The target is an AAA domain protein from Pseudomonadota.

Target sequence: MIERRHRQSIEGALERQAGVVLLDPRQAGKTTLAQEIAETRDAVYLDMERSADRRILEEPDLYLDEQMGRLVVIDQVQLMPDLFKALRGQIDRRRRKGFRNGQFLLLGSAADTLLHQSAESLA

Starting minibinder: PTVEEVKQRLREELYKAYRAGKPGLFEGVDERLGLSFPFPIDKNTTPEDLDNDLAIAFEILEEMYQ

Structure prediction before any mutation:
């Protein structure tokens, strides 16, 4: 139940940490909340259910370097598990360039993992 | 700390908050990675809910501690 009433806590976490990870499947409205947070910031939003967005992040360092300093929201992050190593490097790169906090907002869930497994089986 | 020690502590602290009946948003923090993992806990939260959230958090931690 991470809903609109938790927004202040999530925004506070973005002020204290490089990234915030929203995972609970009971978090109805995660996408809407993340988009609303992004609208108040210099941000980009990517959805890994969209093939175009997955293709953008096939070369994650290229794209994420272009977005240096912006908040990057990645929805359905569990659908691209190979991305996490690149995100670790990007957190470190952003810190070195003076962008320590508020860089990533990652959304996913165990329920979305079941959907991911179905899509992988069809491939 | 090793990724296994981080995962163990995260699970222990989450379950401690859950067993205490502490409604709200439990924030797991990994200071090395700079990541916050908020876990909602309310009257309807079950251990299965927590384990599902932990499984994904653990996958992220495993990948990023490489």
């Amino acid at each position: 139940m991470i809903e609109r009433r938790h927004r202040q806590s999530i925004e506070g976490a973005l002020e204290r940490q490089a990234g915030v990870v929203l995972l609970d499947p009971r978090q109805a409205g995660k996408t809407t909340l993340a988009q609303e947070i992004a609208e108040t910031r210099d941000a980009v939003y990517l959805d890994m259910e969209r093939s175009a967005d997955r293709r953008i992040l096939e070369e994650p360092d290229l794209y994420l370097d272009e977005q240096m300093g912006r908040l990057v929201v990645i929805d359905q992050v569990q659908l691209m598990p190979d991305l996490f190593k690149a995100l670790r490097g990007q957190i470190d790169r952003r810190r070195r360039k003076g962008f320590r906090n508020g860089q990533f907002l990652l959304l996913g869930s165990a329920a979305d993992t079941l959907l991911h497994q179905s899509a992988e089986s069809l491939a | 700390p090793t990724v296994e020690e981080v995962k163990q502590r995260l699970r222990e602290e989450l379950y401690k908050a859950y067993r205490a009946g502490k409604p709200g948003l439990f924030e797991g923090v990994d200071e090395r990675l700079g990541l916050s993992f908020p876990f909602p806990i309310d009257k309807n939260t079950t251990p299965e809910d927590l384990d599902n959230d932990l499984a994904i958090a653990f996958e992220i931690l495993e990948e990023m501690y490489q």

All structures and changes in binding described here are computational predictions, unconfirmed by measurement.

The first step edits the binder from S to Y at position 36, and the design ranks far lower than the start, which remains the baseline. Y36 keeps serine's backbone hydrogen bonds to target G19 and V21 and adds contact with target A13. Elsewhere, binder D42 loses its salt bridge to target R26, so accommodating the ring may disturb how the binder sits.

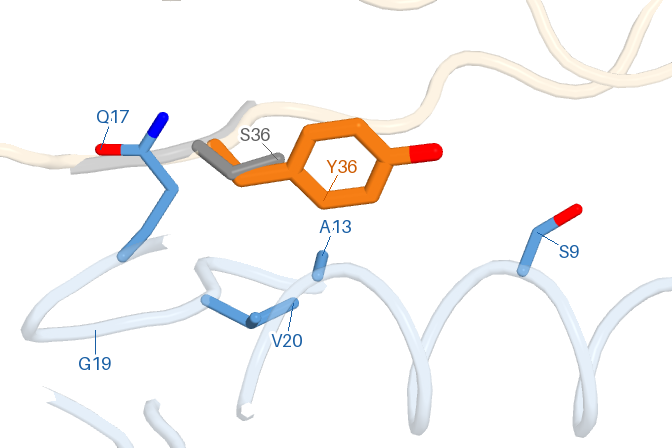
S to Y at position 36, with the old side chain gray, the new one orange, and target residues including A13, Q17 and V20 blue. These views use one predicted model apiece and draw its polar contacts as dashes; only those that persist from model to model count as bonds in the text.

G to H at position 34, in the same strand, is predicted to destabilize the complex greatly. Glycine pairs with the backbone of target A18 and G19. Histidine pairs with target G19 and V21 instead, and binder R32 takes over the old pairing. The strand has slipped along its partner, possibly because a ring fits poorly at the original site.

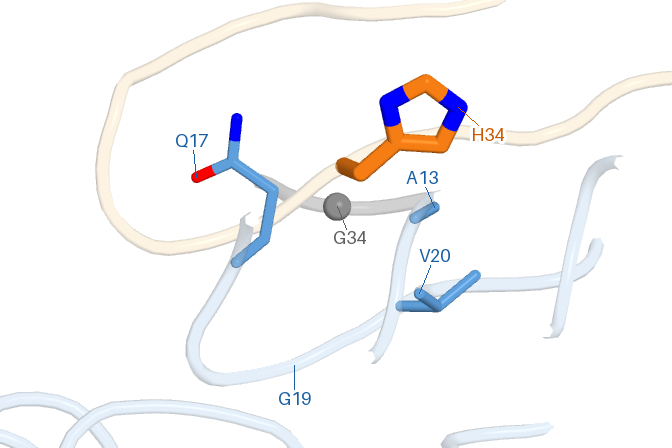
G to H at position 34 near target A13, Q17, G19 and V20, with the old binder laid onto the new pose.

Next come T to L at position 45 and D to K at position 53, which together are expected to hurt badly. Leucine cannot make the loop threonine's hydrogen bond to target R26. On the binder's second helix, K53 trades contact with target D24 for packing and hydrogen bonding with target L23. That trade looks reasonable, but the two edits cannot be judged separately.

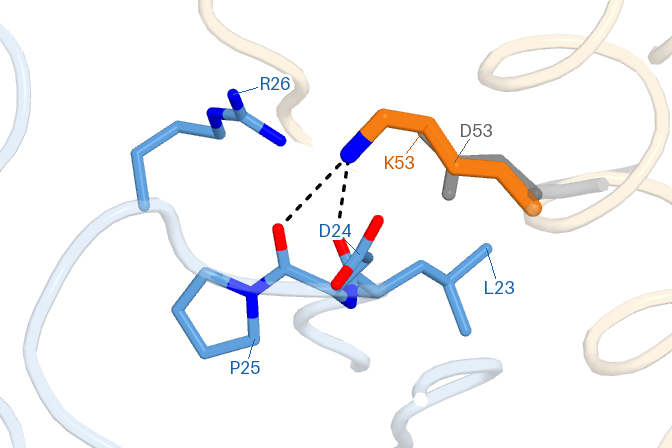
D to K at position 53, with target L23, D24, P25 and R26.

D to S at position 53, alone, is expected to enhance affinity. Aspartate puts a negative charge beside target D24, whereas serine is neutral, rests against target L23 and hydrogen bonds to its backbone. Relief of charge repulsion is a likely reason for the gain. S53 is carried forward into the new baseline.

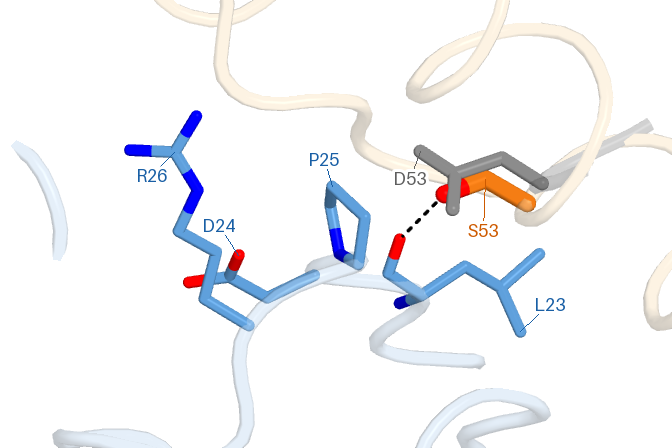
D to S at position 53, beside target L23, D24, P25 and R26.

With M to Y at position 64, the modelled interface deteriorates sharply. Near the end of the helix, methionine lies against target F84, L87 and R88, with a backbone hydrogen bond to R88. Tyrosine contacts target R88 and I91 and gives up the rest. A flexible hydrophobic chain probably follows this surface better than a rigid ring.

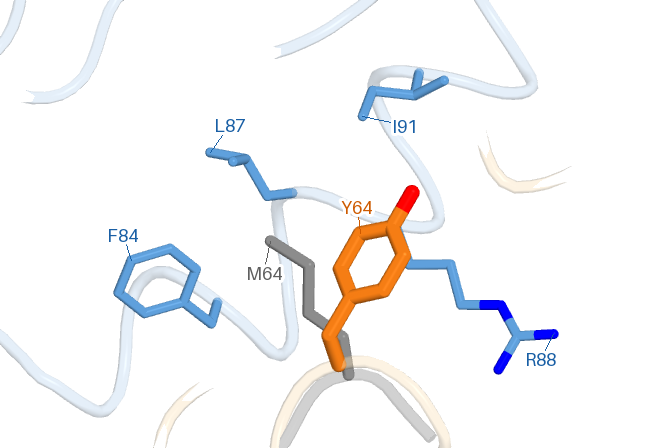
M to Y at position 64, among target F84, L87, R88 and I91.

Combining L to F at position 35 with I to P at position 60 ranks far lower than the baseline. F35 extends its reach from target G19 to V21, I91 and L106, and P60 still meets target F84, but binder D49 loses its salt bridge to target R26. Proline lacks the amide hydrogen a helix needs, making it a natural suspect, though it is not tested alone.

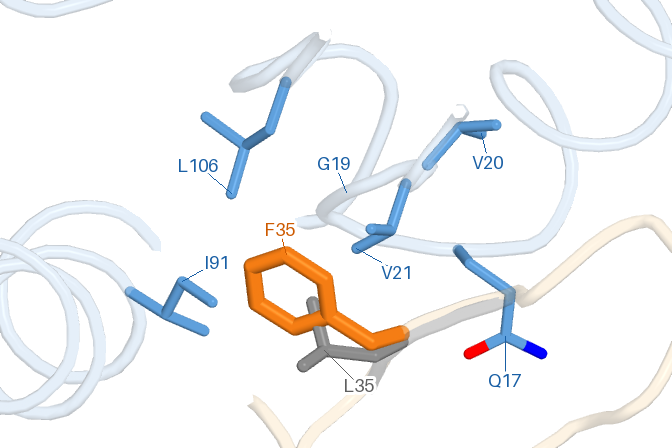
L to F at position 35, with target G19, V21, I91 and L106.

S to A at position 36 plus E to V at position 63 is expected to reduce affinity substantially. A36 retains the strand's backbone bonds but loses contact with target V20, while V63 touches target F84 as glutamate does. These small contact changes do not explain so large a drop.

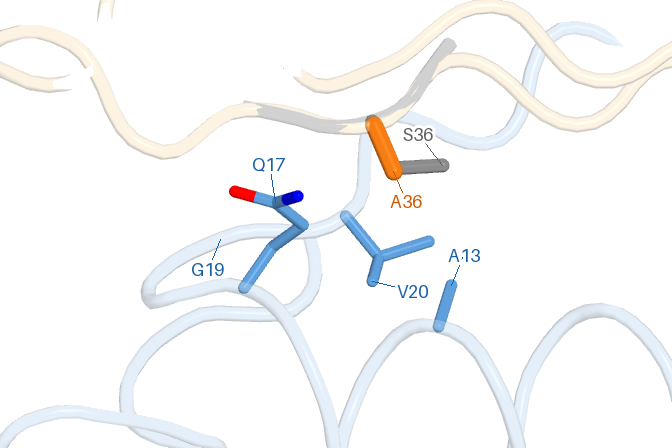
S to A at position 36, near target A13, Q17, G19 and V20.

The next step pairs F to H at position 37 with E to D at position 63 and is predicted to destabilize the complex severely. Binder residue 37 moves from target V21 to L23, and D63 stays against target F84. A more polar ring may suit those aliphatic neighbours poorly, although the shorter acid could also contribute.

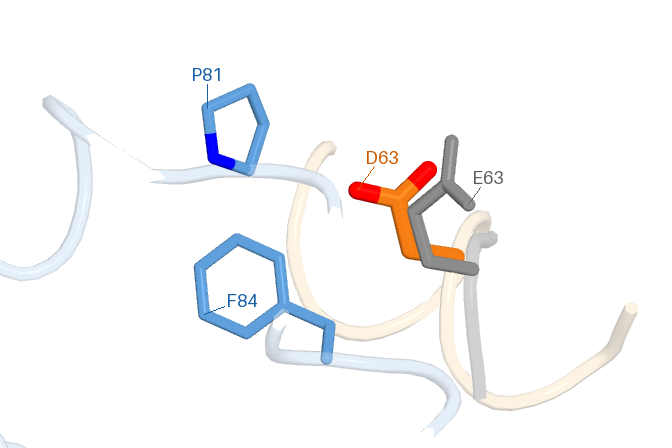
E to D at position 63, with target P81 and F84.

I to T at position 60 is expected to hurt. Both side chains contact target F84, and binder F37 even gains contact with target L23. Threonine is smaller and brings a hydroxyl to a hydrophobic patch, which plausibly makes it a poorer partner for the aromatic ring.

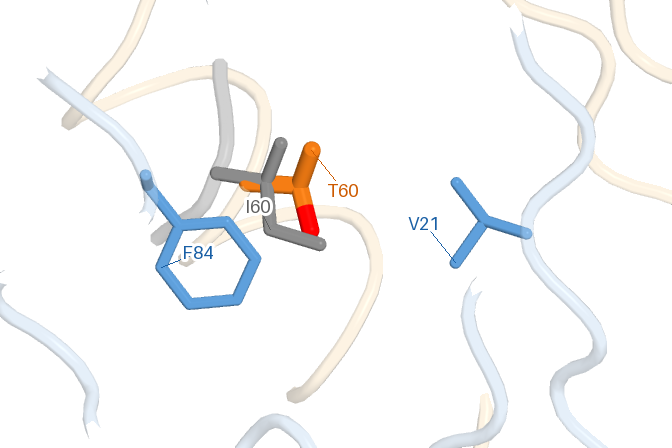
I to T at position 60, with target V21 and F84.

S to A at position 36, now by itself, ranks far lower. The pose shifts: the residue's backbone bonds move from target G19 and V21 to V21 and L23, and binder G34 loses its bond to target A18. With both a larger and a smaller replacement faring badly, serine seems to help seat the binder, though its contacts do not reveal how.

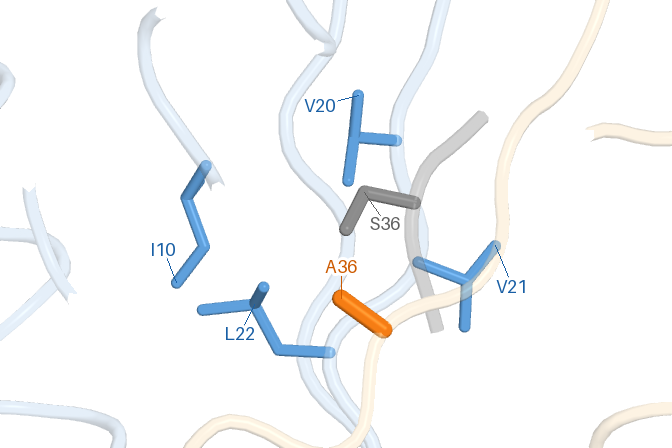
S to A at position 36 near target I10, V20, V21 and L22, with the old binder superimposed on the new pose.

L to Y at position 33 with S to N at position 53 leaves the ranking about the same, and the baseline stays. Y33 turns leucine's glancing contacts into packing against target R88 and a backbone hydrogen bond with target R95. N53 still touches target L23 but lacks serine's hydrogen bond. That bond may matter less than avoiding negative charge, unless the two edits offset each other.

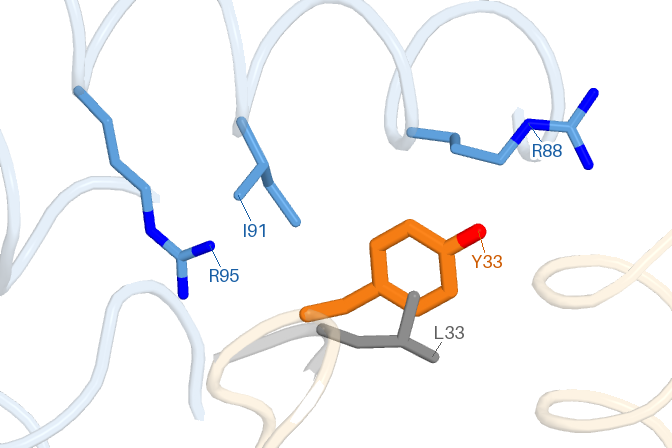
L to Y at position 33, near target R88, I91 and R95.

The modelled interface deteriorates with E to R at position 31 and P to H at position 40. Either loop residue at 31 only grazes target R95. H40 exchanges proline's contact with target D24 for contact with target H6 and a hydrogen bond to target Q27. The cost could come from positive charge near an arginine or from losing proline's rigidity.

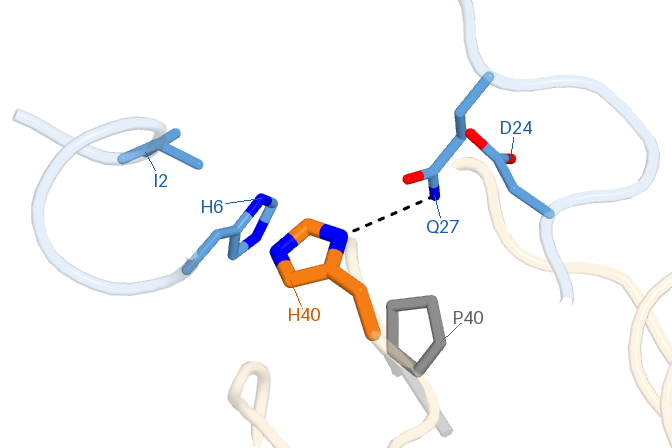
P to H at position 40, with target I2, H6, D24 and Q27.

I to M at position 60 is expected to leave affinity essentially unchanged and is not kept. Methionine holds the contact with target F84 and adds target V21, while binder S36 loses touch with target V20. Set beside threonine, this suggests that the position needs a sizeable hydrophobic side chain but allows some freedom in shape.

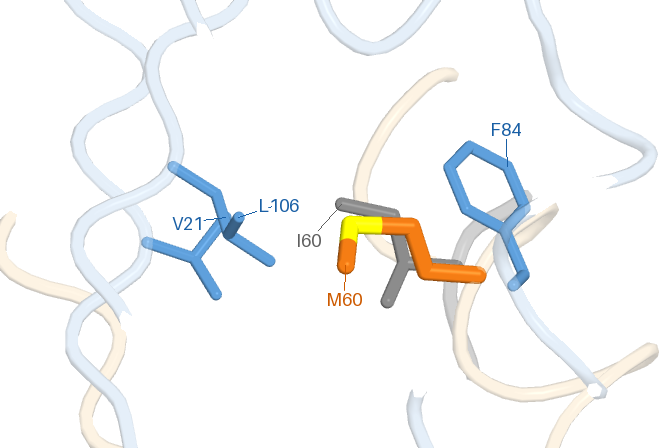
I to M at position 60, among target V21, F84 and L106.

G to Y at position 34 is expected to hurt considerably. As with histidine, the backbone pairing slides from target A18 and G19 to G19 and V21, and binder R32 fills the vacancy. The ring finds target A13, Q17 and V20, but binder E27 again loses its salt bridge to target R16. The new packing apparently does not repay the displacement.

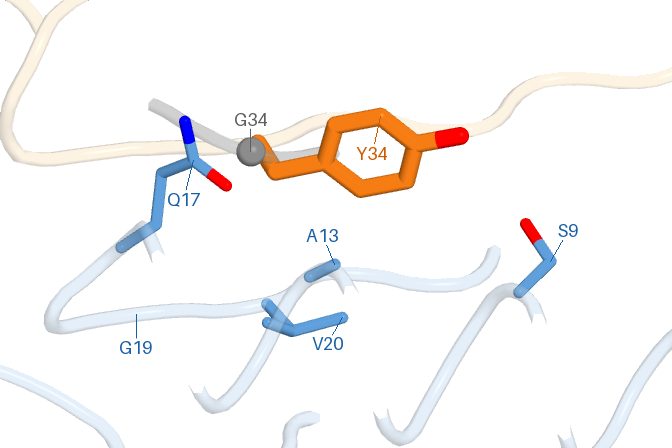
G to Y at position 34 near target A13, Q17, G19 and V20, with the old binder overlaid on the new pose.

Y to D at position 65 ranks lower than the baseline. Both residues only brush target R88, and aspartate forms no salt bridge with it. Binder I56 loses contact with target S109, but nothing local clearly explains the result.

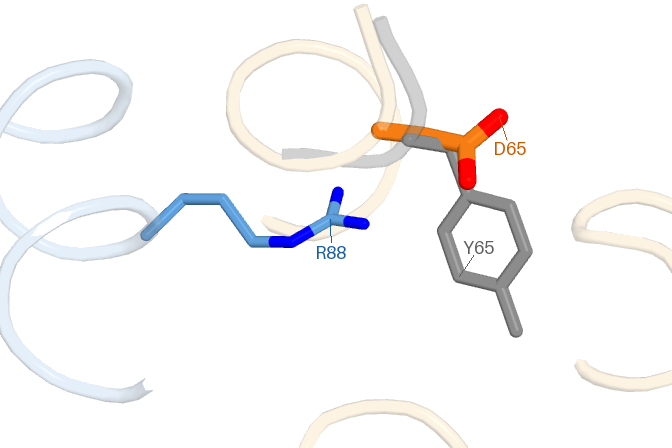
Y to D at position 65, beside target R88.

Together, G to L at position 34 and I to L at position 56 are predicted to destabilize the complex markedly. L34 keeps glycine's backbone pairing and adds contact with target I91 and R95, so strand slippage cannot explain every loss involving this position. L56 touches target G108 in place of L23, S109 and A110. Losing that broader packing may matter, but neither edit is isolated.

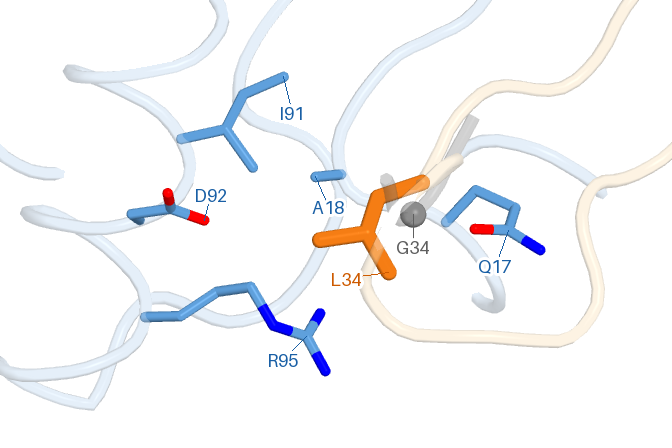
G to L at position 34, with target A18, I91 and R95.

Y to F at position 65 is expected to reduce affinity greatly. Only a hydroxyl is removed, and the ring remains in marginal contact with target R88. The contacts offer no explanation for this result.

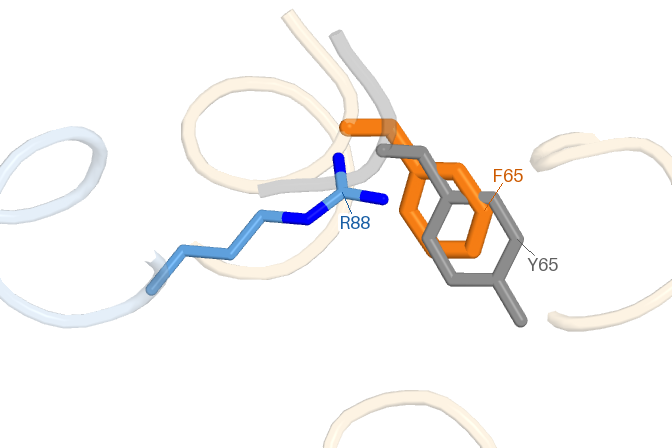
Y to F at position 65, beside target R88.

With F to L at position 39, the design ranks about level with the baseline, which is retained. Phenylalanine has no consistent target contact, and leucine only skims target L23. Binder I60 gains target V21 as binder S36 loses target V20. The side chain at 39 seems to contribute little in this setting.

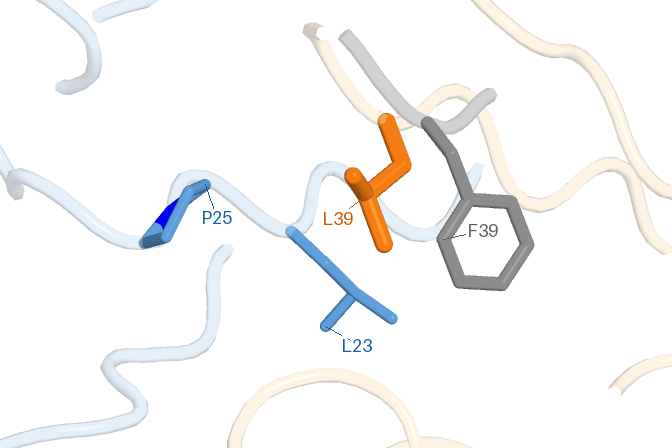
F to L at position 39, near target L23 and P25.

P to A at position 38 with D to V at position 49 is predicted to stabilize the complex, and both edits are kept. Proline rests on target V20 and L22 but has no amide hydrogen to donate. Alanine keeps the L22 contact and forms backbone hydrogen bonds with target V21 and L23, extending the strand pairing. V49 stays against target P25 and gives up aspartate's salt bridge to target R26. The longer pairing is an appealing explanation, but valine may contribute too.

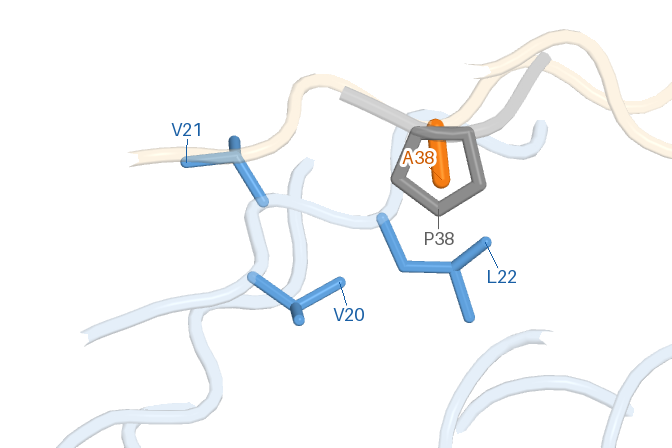
P to A at position 38, alongside target V20, V21 and L22.

The best design overall carries P to A at position 38, D to V at position 49 and D to S at position 53. It ranks far higher than the start, and its interface is predicted with confidence.

Final sequence: PTVEEVKQRLREELYKAYRAGKPGLFEGVDERLGLSFAFPIDKNTTPEVLDNSLAIAFEILEEMYQ

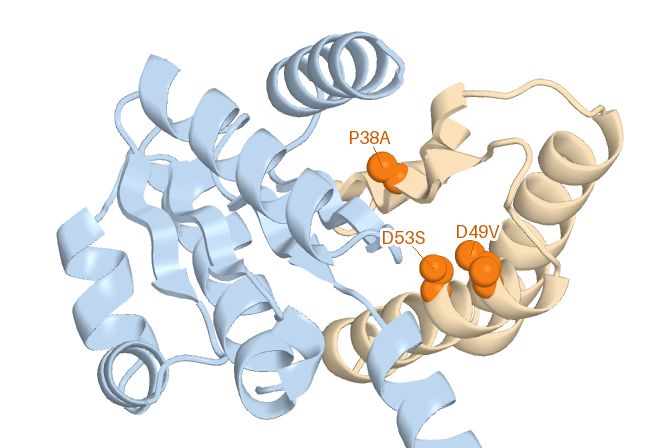
The whole final complex, with the target pale blue, the binder pale orange and side chains that differ from the start as orange spheres.

Against this target, the predictions favor a binder strand whose positions 34, 36 and 38 pair with the backbone of target A18, G19, V21 and L23. The preferred residues are small but specific: glycine at 34, serine at 36 and, on the evidence of a paired edit, alanine at 38. Between them, hydrophobic binder residues L35 and F37 cover target V21.

On the helix, the predictions favor hydrophobic side chains: isoleucine at 56 against target L23 and G108 to A110, isoleucine or methionine at 60 against target V21 and F84, and methionine at 64 against target F84, L87 and R88. Near target D24 and P25 they favor neutral residues, such as serine at 53 and valine at 49, and a salt bridge to target R26 appears dispensable.

The changes to avoid, by the same predictions, are rings at binder positions 34 and 36, alanine at 36, an acid at 53, threonine and probably proline at 60, and tyrosine at 64. Binder Y65 is also best retained, even though it hardly contacts the target.